Target: ACT domain-containing protein from unclassified Phenylobacterium.

Target sequence: MADGVLPPAGPARRTFLIEAHPRGDAVLRVLGPFAVQGADIVTIESEQTPARTSIRIEAAGLDAGVAQQLARRLRALPVVIGVGLGWRALA

Starting minibinder: MSVEERELEEVKKYLRSKGFSENDLRHLEKFVEIAKKAREKERVGNDFMSSIHVYFERDGKSVEVAILISNGDIKIEILEEKN

Predicted structure:
């Protein structure tokens, strides 16, 4: 849970919710695409259960198109079950 | 059932009808919880509004959902669809 660390406002700030198969190296495999993109990872949280590894990554410095492309690349990883992408907007 | 819960269930039903996965629906639920926490932590004046946007994509389809945050409530609506 990263809600106590950073204000979530800002167009470049993205939240990735990632569900992965329960492998011990799932977090490492998921981090690869973020590193390749040069994303500014602000927080990482993970929880492993027998059914899956659930990962939440907050990243900064990503515009909308880049974030969508990164999410698509994550969804293509064999270890990844699914990716939810979200961000804050001010009205 | 509250208005928020009804709106969430309607959006989930819509996403399911479009072929999105149960994992996508769980992620929507998690983003709603994130929005509730953001409401509590991001007070900016008494009447300021903000939103959390959630993007779902599968098999060439995409849906953007907005979770609108106000002082008193959360509203969940679909902003954009692409087949």
């Amino acid at each position: 849970m990263a809600d106590g660390v950073l204000p979530p406002a800002g167009p470049a700030r993205r939240t990735f919710l990632i569900e992965a198969h329960p492998r011990g190296d799932a977090v490492l495999r998921v981090l690869g695409p973020f590193a390749v993109q040069g994303a500014d990872i602000v927080t990482i949280e993970s929880e492993q259960t027998p059914a899956r590894t659930s990962i939440r990554i907050e990243a900064a410095g990503l515009d909308a198109g880049v974030a969508q492309q990164l999410a698509r690349r994550l969804r293509a990883l064999p270890v990844v079950i699914g990716v939810g992408l979200g961000w804050r907007a001010l009205a | 059932m509250s208005v928020e819960e009804r709106e969430l269930e309607e959006v989930k039903k819509y996403l399911r009808s479009k072929g999105f996965s149960e994992n996508d629906l769980r992620h929507l639920e998690k983003f709603v919880e994130i929005a509730k926490k953001a409401r509590e932590k991001e007070r900016v004046g008494n009447d300021f509004m903000s939103s959390i946007h959630v993007y779902f994509e599968r098999d060439g389809k995409s849906v953007e959902v907005a979770i609108l945050i106000s002082n008193g409530d959360i509203k969940i609506e679909i902003l954009e669809e692409k087949n």

All structures here are computed, so every effect on binding is a prediction and none is a measurement.

## Variant 1

A38K/Y55F/E64D scores far below the starting design, which remains the incumbent. No reliable pose emerges. In the incumbent, Y55 on the binder's first strand pairs its backbone with target L85 and rests against target Q68, L85 and W87. Binder E64, on the second strand, also meets W87, while A38, on the second helix, grazes target R88. Lysine may repel that arginine, but the lost tyrosine hydroxyl or the shorter aspartate could matter too.

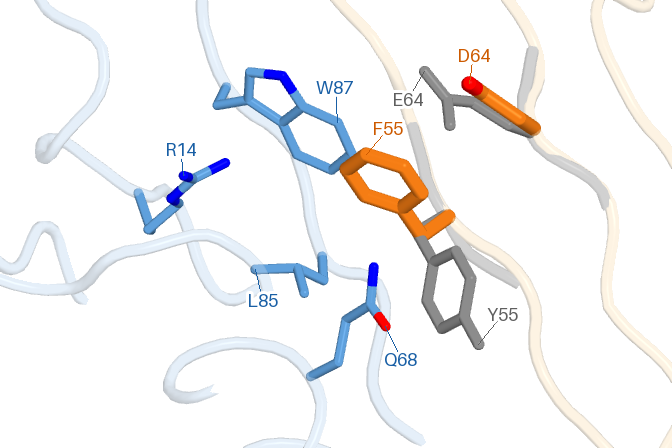
Y55F/E64D laid onto the earlier pose near target R14, Q68, L85 and W87, with old side chains gray, new ones orange and target residues blue. These views use one predicted model apiece and draw its polar contacts as dashes; the discussion ignores those that don't recur across predictions.

## Variant 2

I34E/S51A scores above the incumbent and replaces it. On the binder's second helix, I34 only leans on target R56, whereas glutamate forms a salt bridge with it. Binder position 51, on the first strand, keeps its backbone hydrogen bond to target A89, and binder E57 now packs against its salt-bridge partner, target R72. The new charge pair is the likeliest benefit, though the edits are not separated.

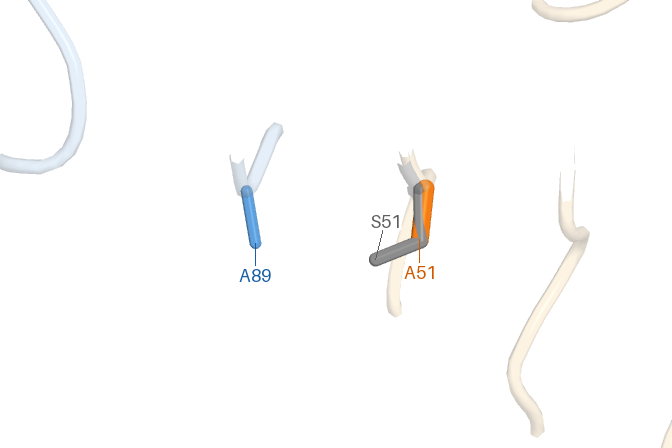
S51A beside target A89.

## Variant 3

F31S/E57M/E64V lands far below the incumbent, with no trustworthy pose. Binder F31 reaches from the second helix across target T15, L17, G84, L85 and G86. Glycines leave room on a sheet for a broad ring, and serine cannot fill that space. Methionine also cannot sustain the salt bridge to target R72, and valine alters a contact with target W87, so several causes are plausible.

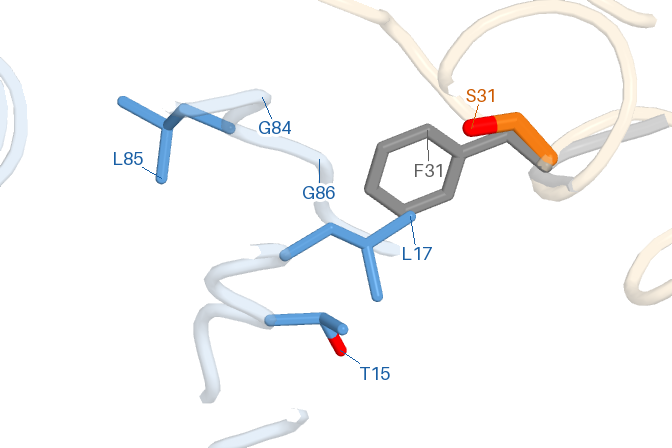
F31S laid onto the earlier pose, with target T15, L17 and G84 to G86.

## Variant 4

With E34Q/Y55R, the design scores far below the incumbent and cannot be placed with confidence. Glutamine removes the charge that pairs with target R56. Arginine replaces the ring lying against target Q68, L85 and W87 with a flexible, positive chain, probably a poor match for this arginine-rich target.

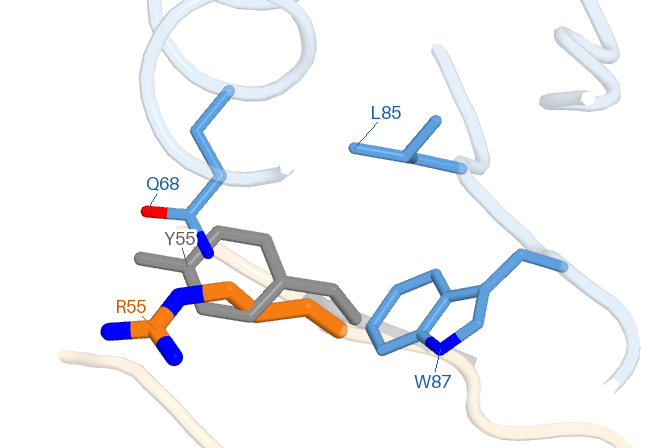
Y55R laid onto the earlier pose, with target Q68, L85 and W87.

## Variant 5

M49L/I52L/H53W also scores far below the incumbent. All three edits lie on the binder's first strand, and the pose shifts. W53 keeps the backbone bond to target W87 and extends to target V5, L6, P7 and A89, while L52 touches target W87 as well as R88. However, position 49 loses its backbone bond to target A91, binder S50 its hydrogen bond to R88, and binder E64 its contact with W87. The added packing apparently cannot make up for the disturbed strand pairing.

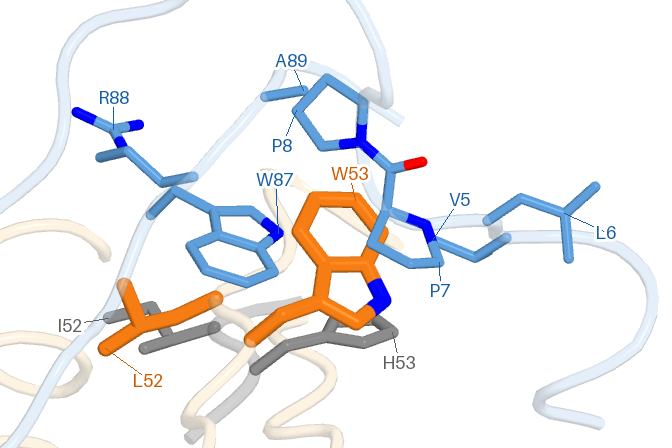
H53W/I52L with target V5 to P8 and W87 to A89.

## Variant 6

F31V/A51G scores below the incumbent. Valine only brushes target L17, leaving the broad patch under the ring, and the binder shifts. G51 bonds to the backbone of target W87 in place of A89. Binder H27 moves its hydrogen bond from target G84 to V83 and trades L17 for G82, while binder E34 reaches L17 and binder N23 leaves target E19. A smaller anchor and a more flexible strand could each encourage this slippage.

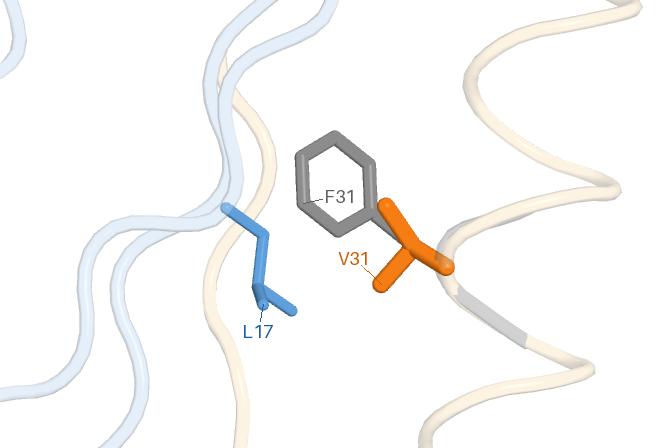
F31V near target L17, with the old binder laid onto the new pose.

## Variant 7

H27F/E34L/A51G falls far below the incumbent. On the binder's second helix, F27 retains histidine's packing on target L17, E19, V83 and G84 and adds G82, but loses the hydrogen bond to G84. Binder N23 leaves target E19, and G51 stays paired with target A89. L34 gives up the salt bridge to target R56 and scarcely reaches T15. That lost bridge is a reasonable suspect, as is glycine's weak preference for strands.

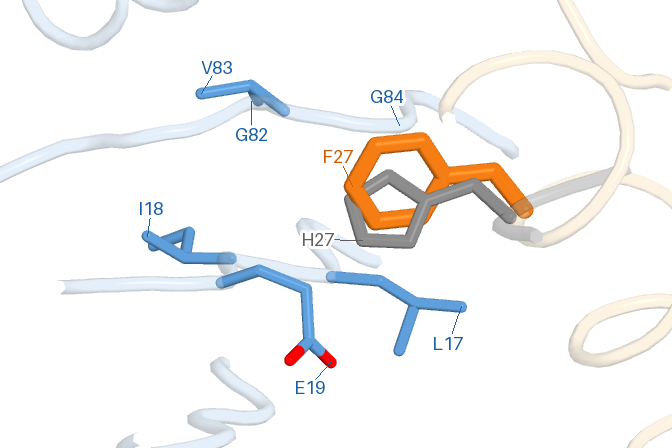
H27F with target L17 to E19 and G82 to G84.

## Variant 8

R26L/I52V scores about level with the incumbent and is not kept. Leucine removes a positive charge on the binder's second helix near target R52 and packs against target E19. Binder V52 only skims target W87 and R88, where isoleucine rests on R88. The effects may cancel, or both may be small.

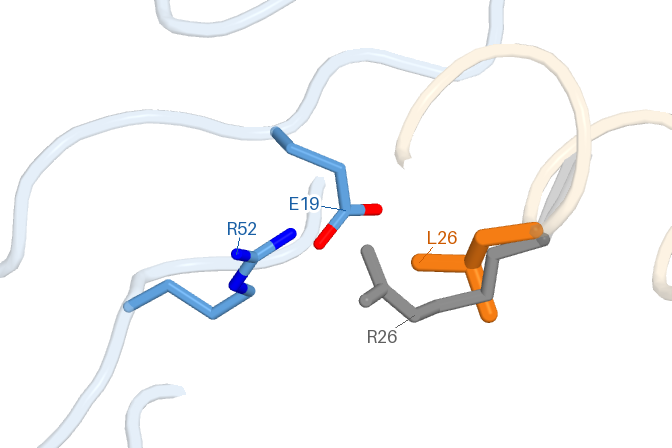
R26L with target E19 and R52.

## Variant 9

E42N/A51L/E57M comes in far below the incumbent, without a dependable pose. Two salt bridges lose their acids: binder loop residue E42 pairs with target R88, and binder E57 with target R72. Leucine also adds bulk where the binder's strand meets target A89. Lost charge complementarity is plausible, but crowding cannot be excluded.

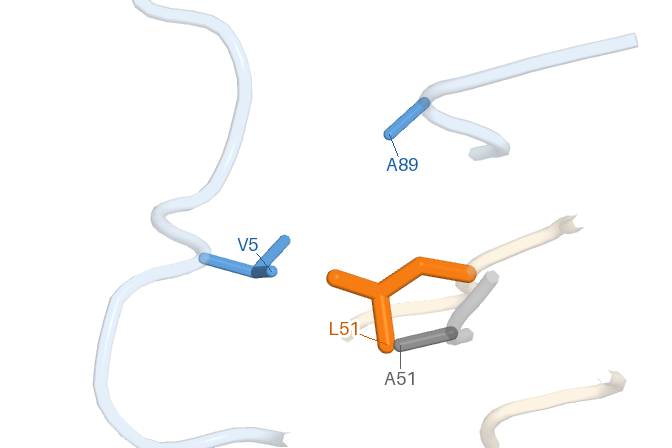
A51L with target V5 and A89.

## Variant 10

H27M/M49E/A51S roughly ties the incumbent, which stays. M27 covers the same target residues as phenylalanine does, likewise losing the hydrogen bond to G84 and binder N23's contact with target E19. E49 keeps the backbone bond to target A91, suggesting that the main chain matters most there. S51 keeps its pairing with target A89 and adds another hydrogen bond to that backbone. Serine's return without an evident cost fits I34E being the useful edit in variant 2.

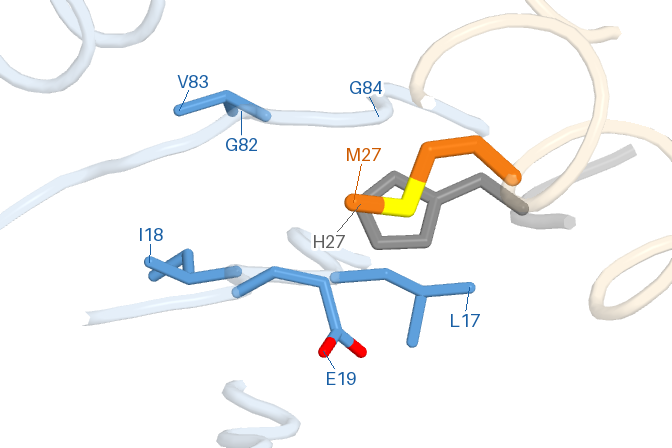
H27M with target L17 to E19 and G82 to G84.

## Variant 11

For F31V/E64Q, the score is far below the incumbent's, and the pose is unresolved. Valine again removes the ring spanning target T15, L17 and G84 to G86, while glutamine neutralizes the binder side chain beside target W87. Both F31V variants fare poorly with different partner edits, which points toward the missing ring.

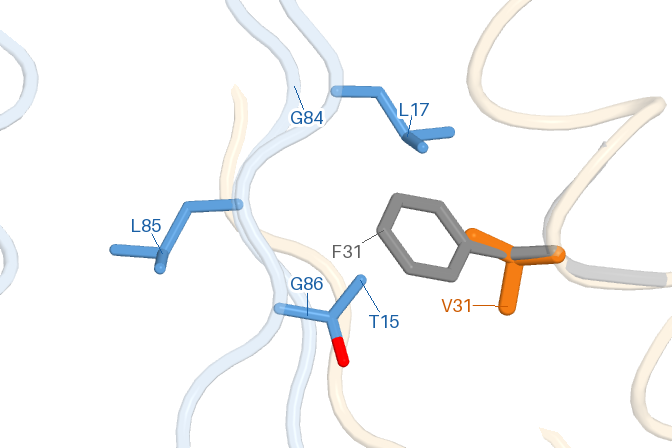
F31V laid onto the earlier pose, with target T15, L17 and G84 to G86.

## Variant 12

A51K/E57M scores far below the incumbent. K51 keeps its backbone bond to target A89 and gains contact with A91. M57 lies against target R72 and R75 in the target's helix, but the salt bridge to R72 is gone. Both edits make the binder more positive, which probably costs more near these arginines than the extra packing returns.

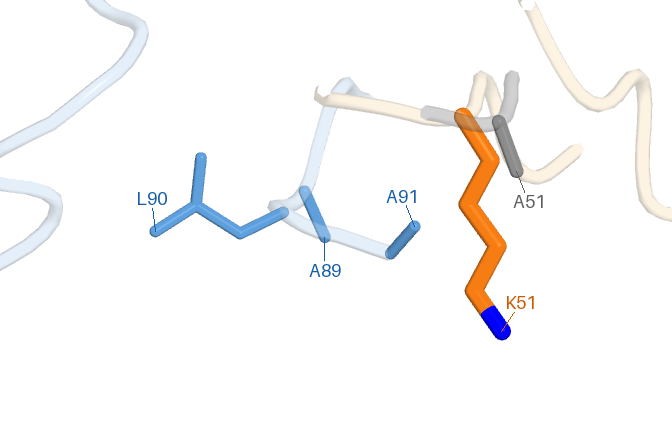
A51K with target A89, L90 and A91.

## Variant 13

H27G/F31T/S50E ends far below the incumbent and yields no credible pose. The helix edits remove both rings that cover the target sheet around L17 and G84, and glycine may also weaken the helix. S50E changes a hydrogen-bond partner of target R88, but its effect cannot be read alongside those losses.

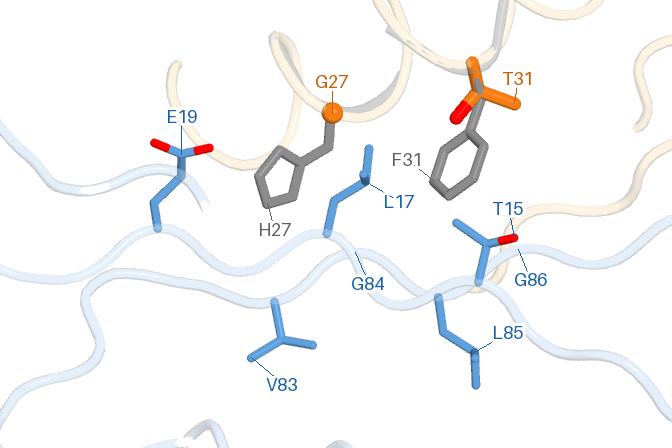
H27G/F31T laid onto the earlier pose, with target T15, L17, E19 and V83 to G86.

## Variant 14

H27F/E64N leaves the score essentially unchanged, so the incumbent stands. F27 again gains target G82 at the expense of the hydrogen bond to G84, and binder N23 leaves target E19. The shorter N64 hardly reaches target W87. Both edits appear tolerable, which suggests that variant 7 suffers mainly from E34L, A51G or both.

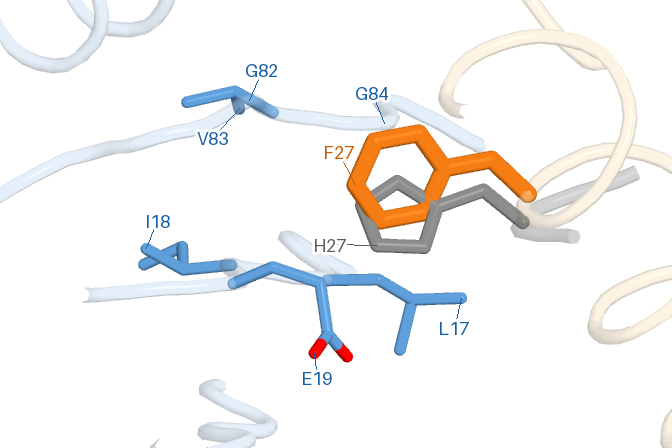
H27F with target L17 to E19 and G82 to G84.

## Variant 15

H27F/S50E/D73G scores above the incumbent and is carried forward. F27 makes the same exchange as before, and binder N23 again leaves target E19. At binder position 50, a hydrogen bond to target R88 becomes a salt bridge, giving that arginine an acidic partner in addition to binder E42. Position 73, on the binder's third strand, has no persistent target contact before or after. The bridge is the most direct explanation, although no variant isolates it.

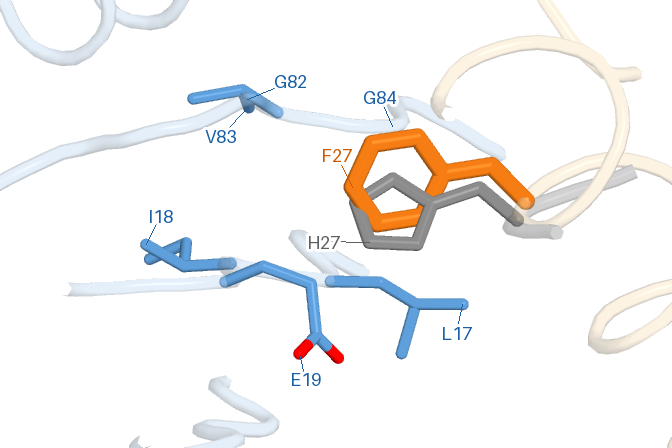
H27F with target L17 to E19 and G82 to G84.

## Variant 16

K30Q/E64L scores about the same as the new incumbent and is not adopted. Q30, on the binder's second helix, still touches target L17 but loses the salt bridge to target E19. L64 keeps contact with target W87, and binder H53 gains contact with target A89. Either that bridge is dispensable or the packing compensates for it.

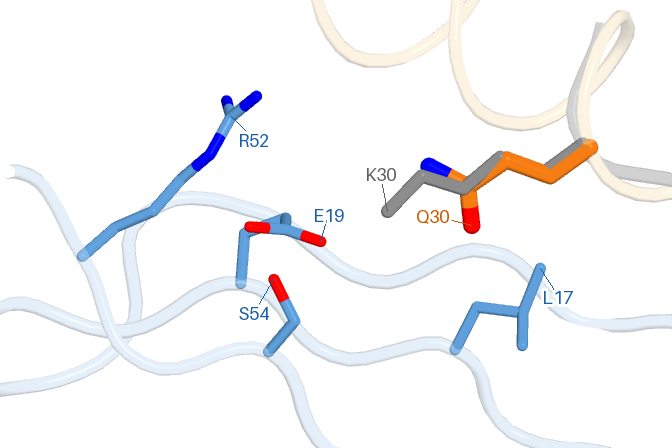
K30Q with target L17, E19, R52 and S54.

## Variant 17

F27N/E57Q scores far below the incumbent. Of the target patch formed by L17, E19 and G82 to G84, the small, polar N27 retains only G84. Q57 loses the salt bridge to target R72 and makes only glancing contact. Either loss could weaken predicted binding.

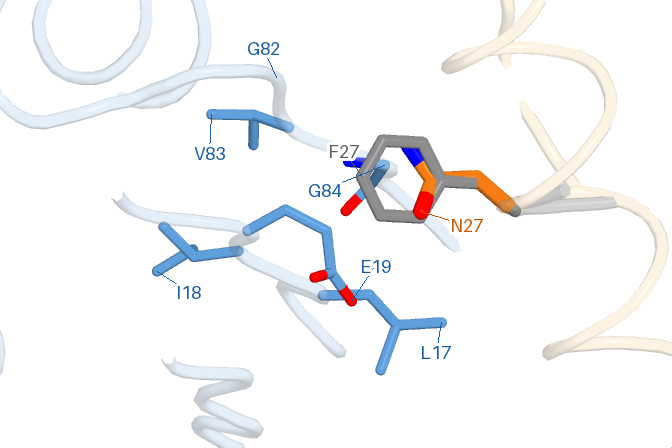
F27N with target L17 to E19 and G82 to G84.

## The resulting design

The best design overall is variant 15, which carries H27F/I34E/S50E/S51A/D73G. It scores above the start, and its interface is predicted with confidence.

Final sequence: MSVEERELEEVKKYLRSKGFSENDLRFLEKFVEEAKKAREKERVGNDFMEAIHVYFERDGKSVEVAILISNGGIKIEILEEKN

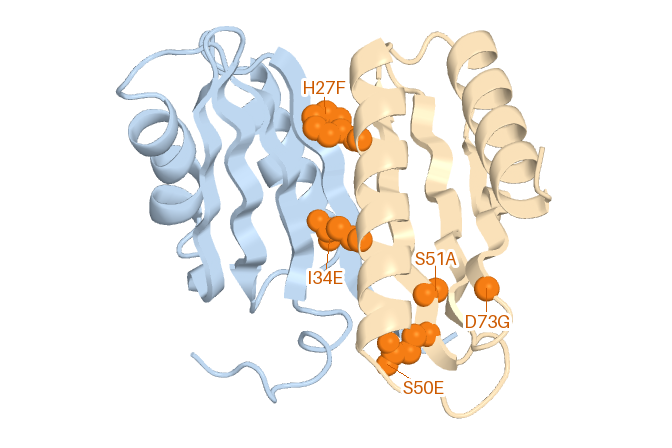
The whole final complex, with the target pale blue, the binder pale orange and side chains that differ from the start as orange spheres.

## What the target wants

The predictions favor a binder strand paired along the target's edge, with binder positions 49, 51, 53 and 55 bonding to the backbones of target A91, A89, W87 and L85. Alanine or serine suits position 51, whereas glycine, leucine and lysine appear only in lower-scoring variants. The best design retains I52 against target R88, and H53 and Y55 against target W87. Variants that replace them with W53, F55 or R55 score far below the incumbent, always in company with other edits.

On the sheet face, the predictions favor large side chains from the binder's second helix. F31 covers target T15, L17 and G84 to G86, and every variant that shrinks it does worse. Position 27 accepts histidine, methionine or phenylalanine, while glycine and asparagine look risky.

Around this core, the models favor acids facing the target's arginines: binder E34 for R56, E42 and E50 for R88, and E57 for R72. Every variant that neutralizes E34, E42 or E57 scores far below its incumbent, though none does so as a lone edit. Binder positions 26, 30 and 64 appear more forgiving. The predictions argue against adding positive charge near those arginines, or gaining packing at the cost of their salt bridges or the strand pairing.